The nanobody in this tutorial covers a largely helical surface, a mix of aromatic, aliphatic and polar side chains, on a cytochrome from Enterobacter kobei.

Target sequence: MNFEEMISALTPHREEVSIKGFKFYARPMTVQEFGEFFYAGKSEKDRNDLMILNCIQNEAGEKVFTDIEQISKLYTTVRSQLAHAVTKASILSDESPDETEKN

Starting nanobody: QVQLVESGGGLVQAGGSLRLSCAASGSISSINLTGWYRQAPGKQRELVATILLGRFTFYADSVKGRFTISRDNAKNTVYLQMNSLKPEDTAVYYCRHMEYLRGTWPDYWGQGTQVTVSS

Computed backbone of the complex, before any changes:
Amino acid sequence: MNFEEMISALTPHREEVSIKGFKFYARPMTVQEFGEFFYAGKSEKDRNDLMILNCIQNEAGEKVFTDIEQISKLYTTVRSQLAHAVTKASILSDESPDETEKN
Amino acid sequence: QVQLVESGGGLVQAGGSLRLSCAASGSISSINLTGWYRQAPGKQRELVATILLGRFTFYADSVKGRFTISRDNAKNTVYLQMNSLKPEDTAVYYCRHMEYLRGTWPDYWGQGTQVTVSS
């Protein structure tokens, strides 16, 4: 199995988010993307814009946004919800149904 | 409202070791990404190492195998163990703490600590 086949087979869970009847799907950031968005000294705004641009998809897995300028036209509440979905998919996705349950 | 206190910098000969500390105080989210950046004179600030959720580490290629980042959760302190130091490691080292809060990722920066590696 080559590297590309392996990476394709490891397709991650996406976070679904609905905003005013429109459905969006947030895939997790790759390690490279996380490094670029969080580690390269970027501002909070720039990080959130890059997360949305690269990680927000339609149901078919295609990017919804192709240009940072498109993201700048979103109302701030919409932008925040989309950025939150990417964060949830990337870092918060390990949700246990019962985290208080003792073993 | 997070405050960061950095310590552990200084002067050391090449091949030596230093351990930097970044103590965080105040109201601290358990969902955080803390790490170290450095800036040498005349250069841009660059990433050195980070630790996500106190567990997942990332290192710049230039420091892999020589530097180790770790977190003491009880003290809310992140450490950078720097071994086999080279003159090229001379820089001001900054602690950066990012944490997730209510749909945002606020940033906090330390004031910096000087590390000087003599040849």
């Amino acid at each position: 199995m080559n590297f590309e086949e392996m990476i394709s087979a490891l397709t991650p869970h996406r976070e679904e988010v609905s905003i005013k009847g429109f459905k969006f799907y947030a895939r997790p950031m790759t390690v490279q993307e996380f490094g670029e968005f969080f580690y390269a000294g970027k501002s909070e705004k720039d990080r959130n814009d890059l997360m949305i641009l690269n990680c927000i998809q339609n149901e078919a897995g295609e990017k919804v946004f192709t240009d940072i300028e498109q993201i700048s036209k979103l109302y701030t509440t919409v932008r925040s919800q989309l950025a939150h979905a990417v964060t949830k998919a990337s870092i918060l996705s390990d949700e246990s149904p019962d985290e208080t349950e003792k073993n | 409202q997070v405050q960061l206190v950095e310590s552990g910098g200084g002067l050391v000969q090449a091949g030596g070791s230093l351990r930097l500390s970044c103590a965080a105080s105040g109201s601290i989210s358990s969902i955080n990404l803390t790490g170290w950046y450095r800036q040498a004179p005349g250069k841009q600030r660059e990433l050195v190492a980070t630790i996500l959720l106190g567990r997942f580490t990332f290192y710049a290629d230039s420091v892999k195998g020589r530097f180790t980042i770790s977190r003491d959760n009880a003290k809310n302190t992140v450490y950078l163990q720097m071994n086999s130091l080279k003159p090229e490691d001379t820089a001001v080292y900054y602690c950066r703490h990012m944490e997730y809060l209510r749909g945002t990722w606020p940033d906090y920066w330390g004031q910096g600590t000087q590390v000087t590696v003599s040849s």

All structures and binding outcomes here come from computation, and none has been measured. Residues are numbered sequentially along each chain, without an antibody numbering scheme. Each round makes swaps in the working design, the best binder so far, and is judged against it.

Round 1 makes Leu33Ile in CDR1 and Met98Phe in CDR3. Leu33 rests on the target's Phe34, Phe38 and Tyr39, and Met98 on its Phe38. Do these swaps help or harm binding?

Prediction: They help, and both enter the working design. Ile33 keeps the same partners, while Phe98 also reaches the target's Tyr39 and Arg47. The binder's Leu52 leaves Phe34, and its Phe58 leaves Tyr39. A broad ring plausibly suits this aromatic patch, though either swap could supply the gain.

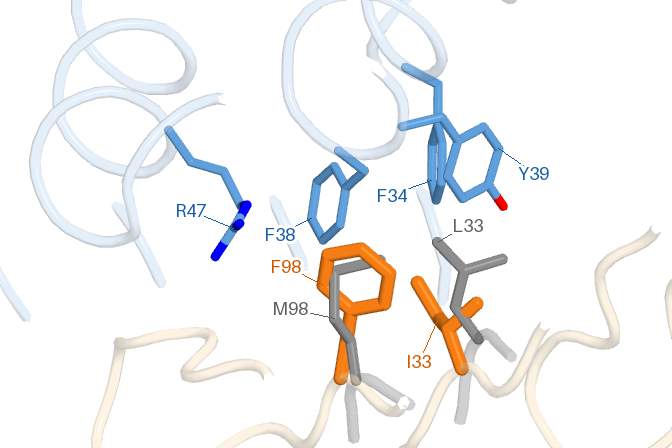
Leu33Ile and Met98Phe beside Phe34, Phe38, Tyr39 and Arg47, with old side chains gray, new ones orange and target residues blue. Only one of the repeated predictions is pictured each time, with dashes for its possible hydrogen bonds; the text follows the consensus of the predictions, so the two can differ.

Round 2 tries Leu52Gln in CDR2 and Arg96Asp in CDR3. Leu52 now lies against the target's Ile91. Arg96 hydrogen-bonds to the target's Phe38 backbone, close to the like-charged Arg47. How would you characterise the outcome?

Prediction: Greatly impaired binding, with no reliable placement of the binder. An acid near Arg47 looks attractive, but lost bulk at 96 or a polar group against Ile91 may outweigh that.

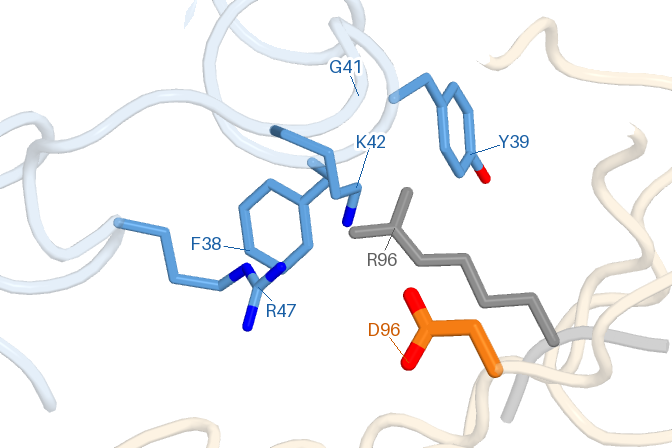
Arg96Asp with the target's Phe38, Tyr39, Lys42 and Arg47.

Round 3 makes Phe98Val and Tyr100Gln in CDR3. Phe98 touches the target's Phe38, Tyr39 and Arg47, while Tyr100 lies against its His84 and Thr87 and hydrogen-bonds to His84. Is the binder expected to engage more strongly?

Prediction: No, far less strongly, and its position is uncertain. Valine may be too short to cover the aromatic patch, though Gln100 could contribute too.

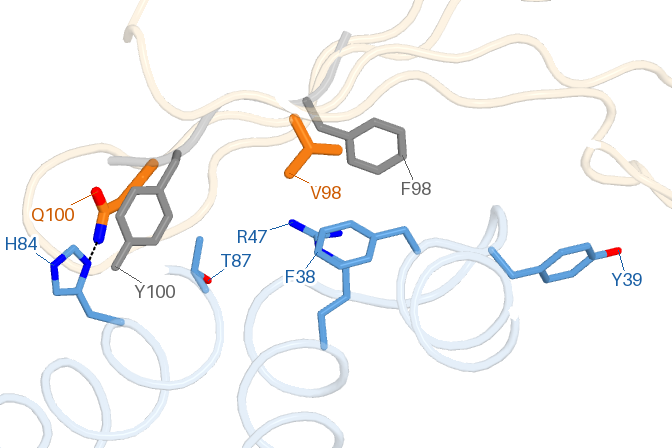
Phe98Val and Tyr100Gln with the target's Phe38, Tyr39, Arg47, His84 and Thr87.

Round 4 pairs Phe56Asn in CDR2 with Phe98Asp. Phe56 has no consistent target partner, whereas Phe98 sits on Phe38, Tyr39 and Arg47. Does the pair help or harm binding?

Prediction: It harms, and no dependable complex emerges. The likelier cause is a small, charged side chain facing aromatic rings, where shedding its water would be costly.

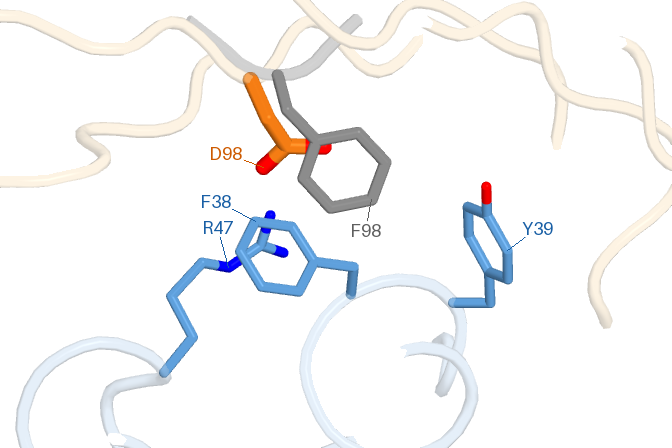
Phe98Asp with the target's Phe38, Tyr39 and Arg47.

Round 5 brings Arg55Thr in CDR2 and Trp105Ile in CDR3. Arg55 only grazes the target's Glu99. Trp105 nestles among its Phe38, Arg47, Met51, Thr87 and Ile91, hydrogen-bonding to Thr87 and, through its own backbone, to Arg47. What becomes of binding?

Prediction: It is severely impaired, and the binder finds no convincing seat. Isoleucine offers neither tryptophan's broad face nor its ring NH, which probably matters more than losing Arg55.

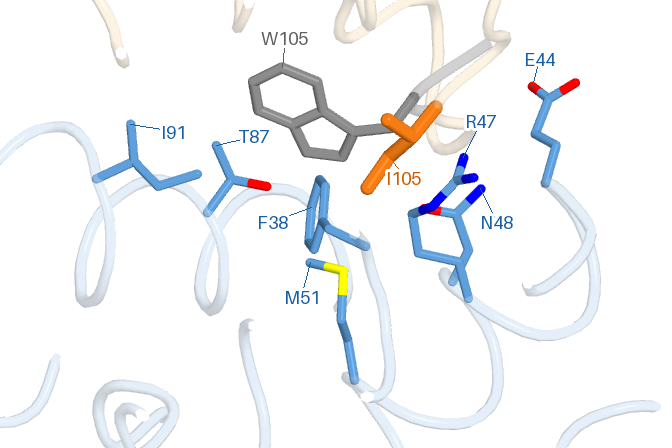
Trp105Ile, overlaid on the earlier design's pose, with the target's Phe38, Arg47, Met51, Thr87 and Ile91.

Round 6 tests Arg96Ala and Thr104Asn in CDR3. Arg96 bonds to the target's Phe38 backbone, and Thr104 hydrogen-bonds to its Glu44. Will the modelled grip tighten?

Prediction: No, it is far weaker, with no trustworthy arrangement of the chains. Alanine may leave a gap at the base of the loop, but Asn104 cannot be ruled out.

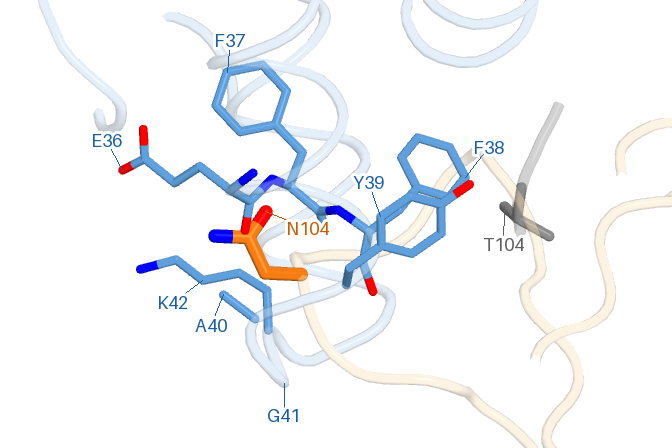
Thr104Asn, overlaid on the earlier design's pose, with the target's stretch from Glu36 to Lys42.

Round 7 makes Thr50Ser and Leu53Asp in CDR2. Thr50 touches and hydrogen-bonds to the target's Tyr39, and Leu53 leans on its Ile91. Is this a help or a harm?

Prediction: A harm to binding, leaving the docking in doubt. Serine keeps the hydroxyl but drops a methyl, and aspartate is a poor neighbour for Ile91, so the likely loss is nonpolar contact.

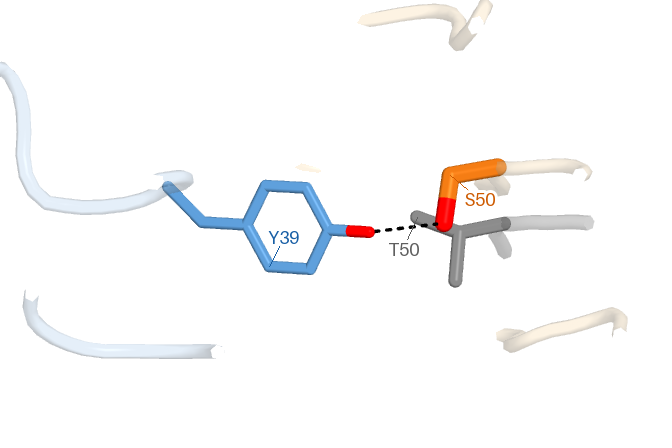
Thr50Ser with the target's Tyr39.

Round 8 tries Tyr100Asp and Arg102Met in CDR3. Tyr100 contacts the target's His84 and Thr87, while Arg102 just brushes its Ser80. How does binding fare?

Prediction: It is badly impaired, and no clear binding geometry appears. A negative charge at 100 may be unwelcome against this helix, although Met102's share is unknown.

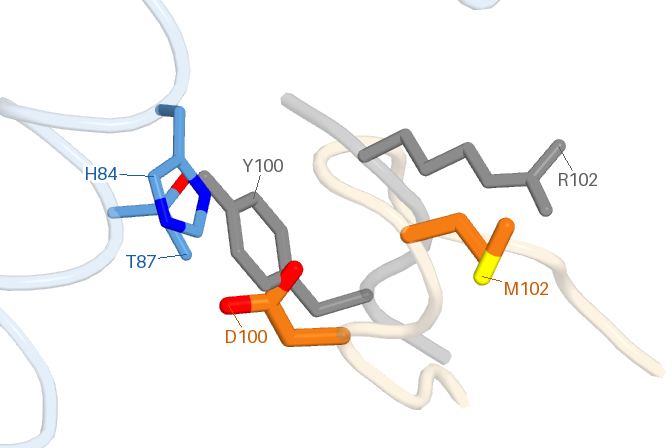
Tyr100Asp and Arg102Met with the target's His84 and Thr87.

Round 9 combines Arg96Leu with Arg102Asn. Arg96 has its bond to the target's Phe38 backbone, and Arg102 its faint touch on Ser80. Should we expect stronger engagement?

Prediction: No, it is about as strong, and the working design stays. Leu96 has no lasting target contact, and Asn102 still skims Ser80. Arg96's bond thus seems dispensable, perhaps offset by repulsion from Arg47. Leucine may preserve bulk that aspartate and alanine lack.

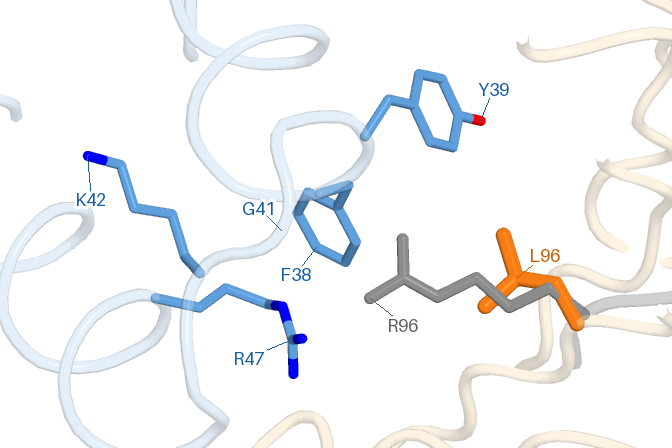
Arg96Leu with the target's Phe38, Tyr39, Lys42 and Arg47.

Round 10 makes Tyr100Asn and Pro106Phe in CDR3. Tyr100 lies on the target's His84 and Thr87, bonding to His84, and Pro106 rests on its Glu44. Do the swaps help or harm binding?

Prediction: They help greatly, and both join the working design. Asn100 hardly meets His84 and Thr87, and Phe106 has no regular target partner. The binder's Asp107 now presses against Arg47, while Trp105 loses its backbone bond to that residue. These contacts do not explain so large a gain. Removing proline may let the loop settle differently, and the tyrosine is evidently not essential.

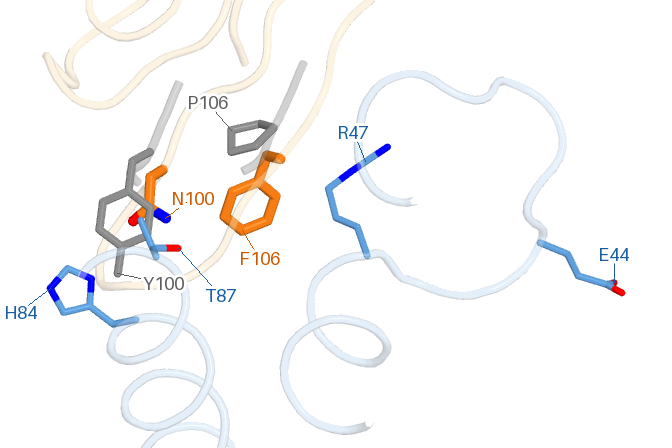
Tyr100Asn and Pro106Phe with the target's Glu44, Arg47, His84 and Thr87.

Round 11 tests Thr50Arg and Gly103Leu. Thr50 touches and bonds to the target's Tyr39, while Gly103, in CDR3, passes lightly over its Asn48, Ser80, Ala83 and His84. How would you describe the result?

Prediction: Greatly impaired binding, without a credible docked structure. Both swaps add bulk close to the target, so either could crowd the interface.

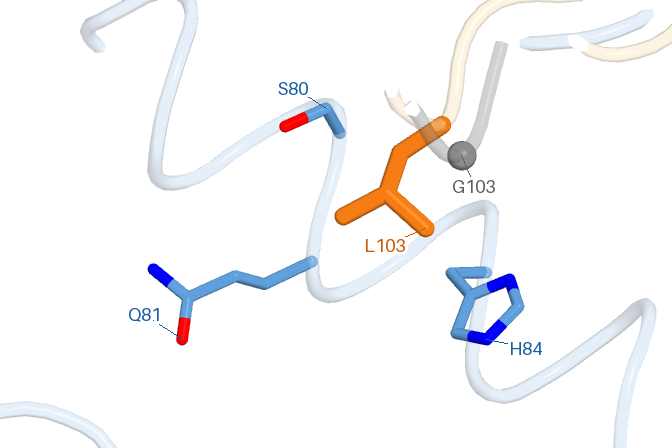
Gly103Leu, overlaid on the earlier design's pose, with the target's Ser80, Gln81 and His84.

Round 12 pairs Ile31Met in CDR1 with Gly103Asn. Ile31 scarcely reaches the target's Leu92, and Gly103 skims the patch around Ser80 and His84. Will the binder hold more firmly in the model?

Prediction: No, less firmly. Met31 lies on the target's Thr87 and Leu92, and Asn103 meets Ser80 and His84, hydrogen-bonding to the latter. The binder shifts, gaining contacts from Phe98 to Tyr39 and from Thr104 to Asn48 and Ser80, but losing Thr50's bond to Tyr39 and Leu52's contact with Ile91. The new contacts may come at the price of a poorer overall fit.

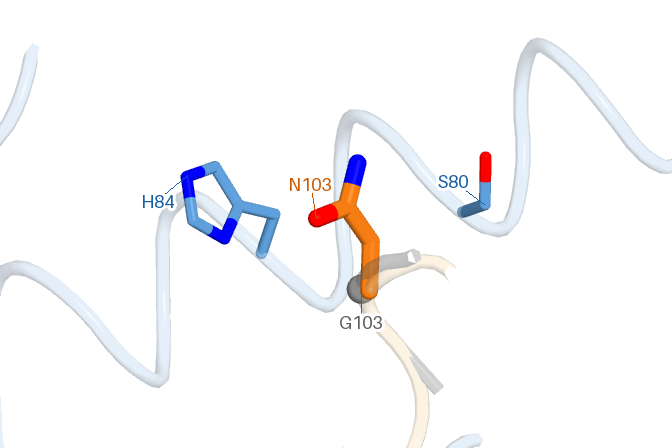
Gly103Asn with the target's Ser80 and His84.

Round 13 makes Ile33Pro and Gly103Asp. Ile33 sits on the target's Phe34, Phe38 and Tyr39, and Gly103 lies lightly near Ser80 and His84. Does binding gain or suffer?

Prediction: It suffers heavily, and the binder's placement is unresolved. Proline could distort CDR1 at the aromatic patch, and position 103 may have little room for any side chain.

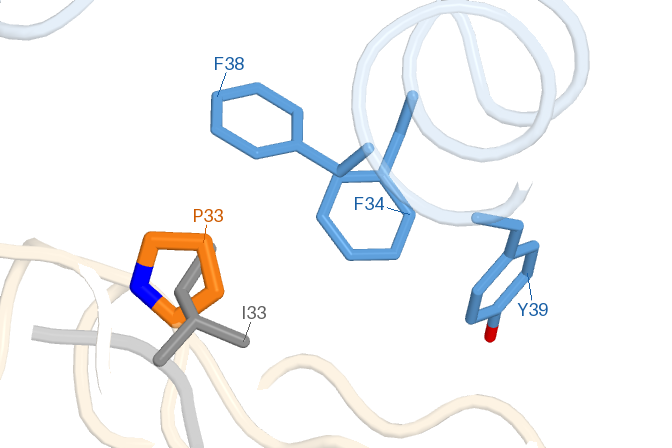
Ile33Pro with the target's Phe34, Phe38 and Tyr39.

Round 14 tries Arg102Thr and Thr104Asn. Arg102 grazes the target's Ser80, and Thr104 now only brushes its Asn48, Arg79 and Ser80. What is the outcome for binding?

Prediction: It is impaired. Thr102 still grazes Ser80, while Asn104 rests on Asn48 and hydrogen-bonds to Arg79 and Ser80. Those bonds may not repay the cost of displacing water, though the contacts alone do not account for the decline.

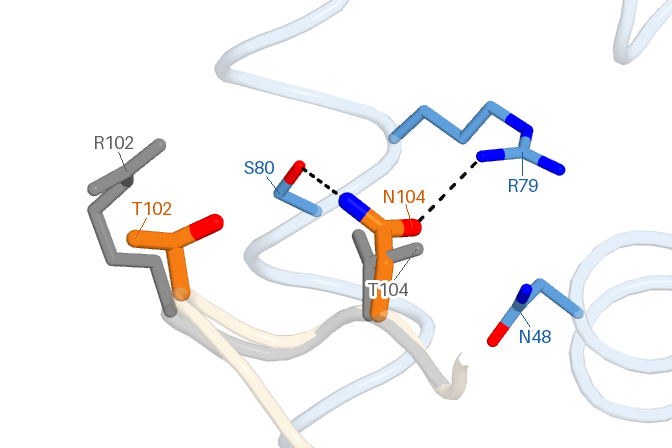
Arg102Thr and Thr104Asn with the target's Asn48, Arg79 and Ser80.

Round 15 makes Asn100Leu and Thr104Leu. Asn100 is in slight contact with the target's His84 and Thr87, as Thr104 is with its Asn48, Arg79 and Ser80. Is the binder expected to engage more strongly?

Prediction: Yes, more strongly, and both swaps pass into the working design. Leu100 settles on Thr87, and Leu104 on Asn48 and Ser80. The binder's Gly103 gains a backbone-to-backbone hydrogen bond with His84, while Thr50 loses its bond to Tyr39. Together the leucines may fill space and seat the loop better, even against polar neighbours.

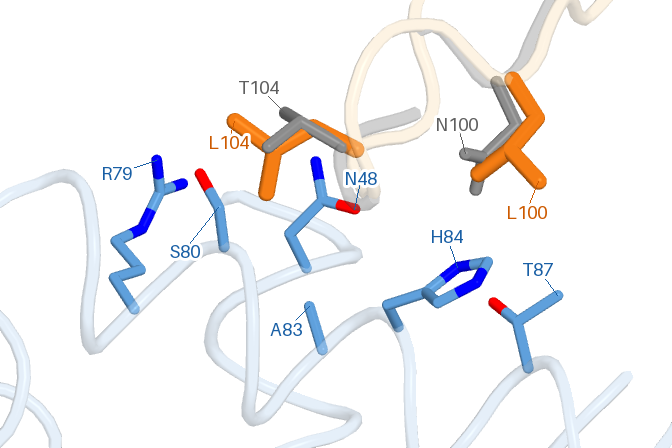
Asn100Leu and Thr104Leu with the target's Asn48, Arg79, Ser80, His84 and Thr87.

Round 16 tests Leu52Phe and Leu53Ala in CDR2, where both leucines lean on the target's Ile91. Do these help or harm binding?

Prediction: They harm. Phe52 keeps touching Ile91, but Ala53 has no stable contact. A larger ring apparently cannot replace the neighbouring leucine, or itself fits less well.

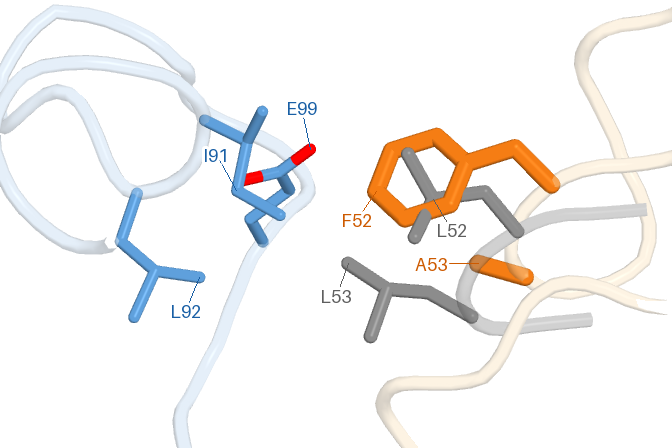
Leu52Phe and Leu53Ala with the target's Ile91, Leu92 and Glu99.

The best design overall comes from round 15 and differs from the start by Leu33Ile, Met98Phe, Tyr100Leu, Thr104Leu and Pro106Phe. It is predicted to bind far better than the start, with a confidently modelled interface.

Final nanobody: QVQLVESGGGLVQAGGSLRLSCAASGSISSINITGWYRQAPGKQRELVATILLGRFTFYADSVKGRFTISRDNAKNTVYLQMNSLKPEDTAVYYCRHFELLRGLWFDYWGQGTQVTVSS

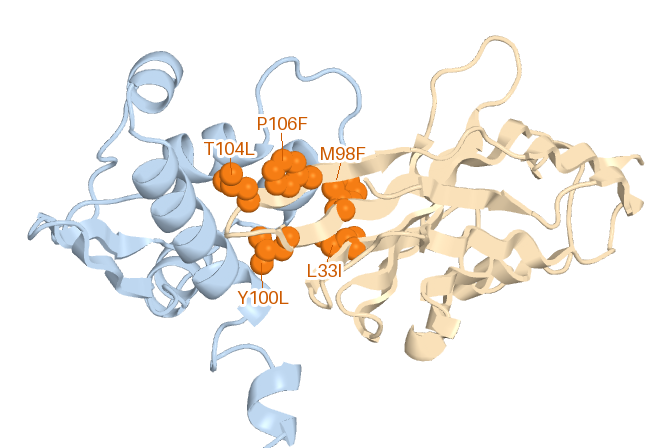
The whole final complex, with the target pale blue, the binder pale orange and side chains that differ from the start as orange spheres.

The predictions favor nonpolar cover for the target's Phe34, Phe38 and Tyr39, supplied by the binder's Ile33 and Phe98, with Leu47 and a compact Thr50 against Tyr39. They favor keeping Trp105 among the target's Phe38, Arg47, Met51, Thr87 and Ile91, and leucines at 52 and 53 against its Ile91. In CDR3, the preferred combination is leucines at 100 and 104, glycine at 103, phenylalanine at 106 and a sizeable residue, arginine or leucine, at 96. The binder's Tyr37 bond to the Tyr39 backbone and its Asp107 salt bridge with Arg47 appear in both the starting and final designs, though neither is tested.

The predictions disfavor new aspartates at binder positions 53, 96, 98, 100 and 103, smaller side chains at 98 or 105, proline at 33, arginine at 50 and asparagine at 104. Because every swap comes with a partner, these preferences are inferences from pairs. Overall, they favor snug nonpolar packing over simply adding hydrogen bonds.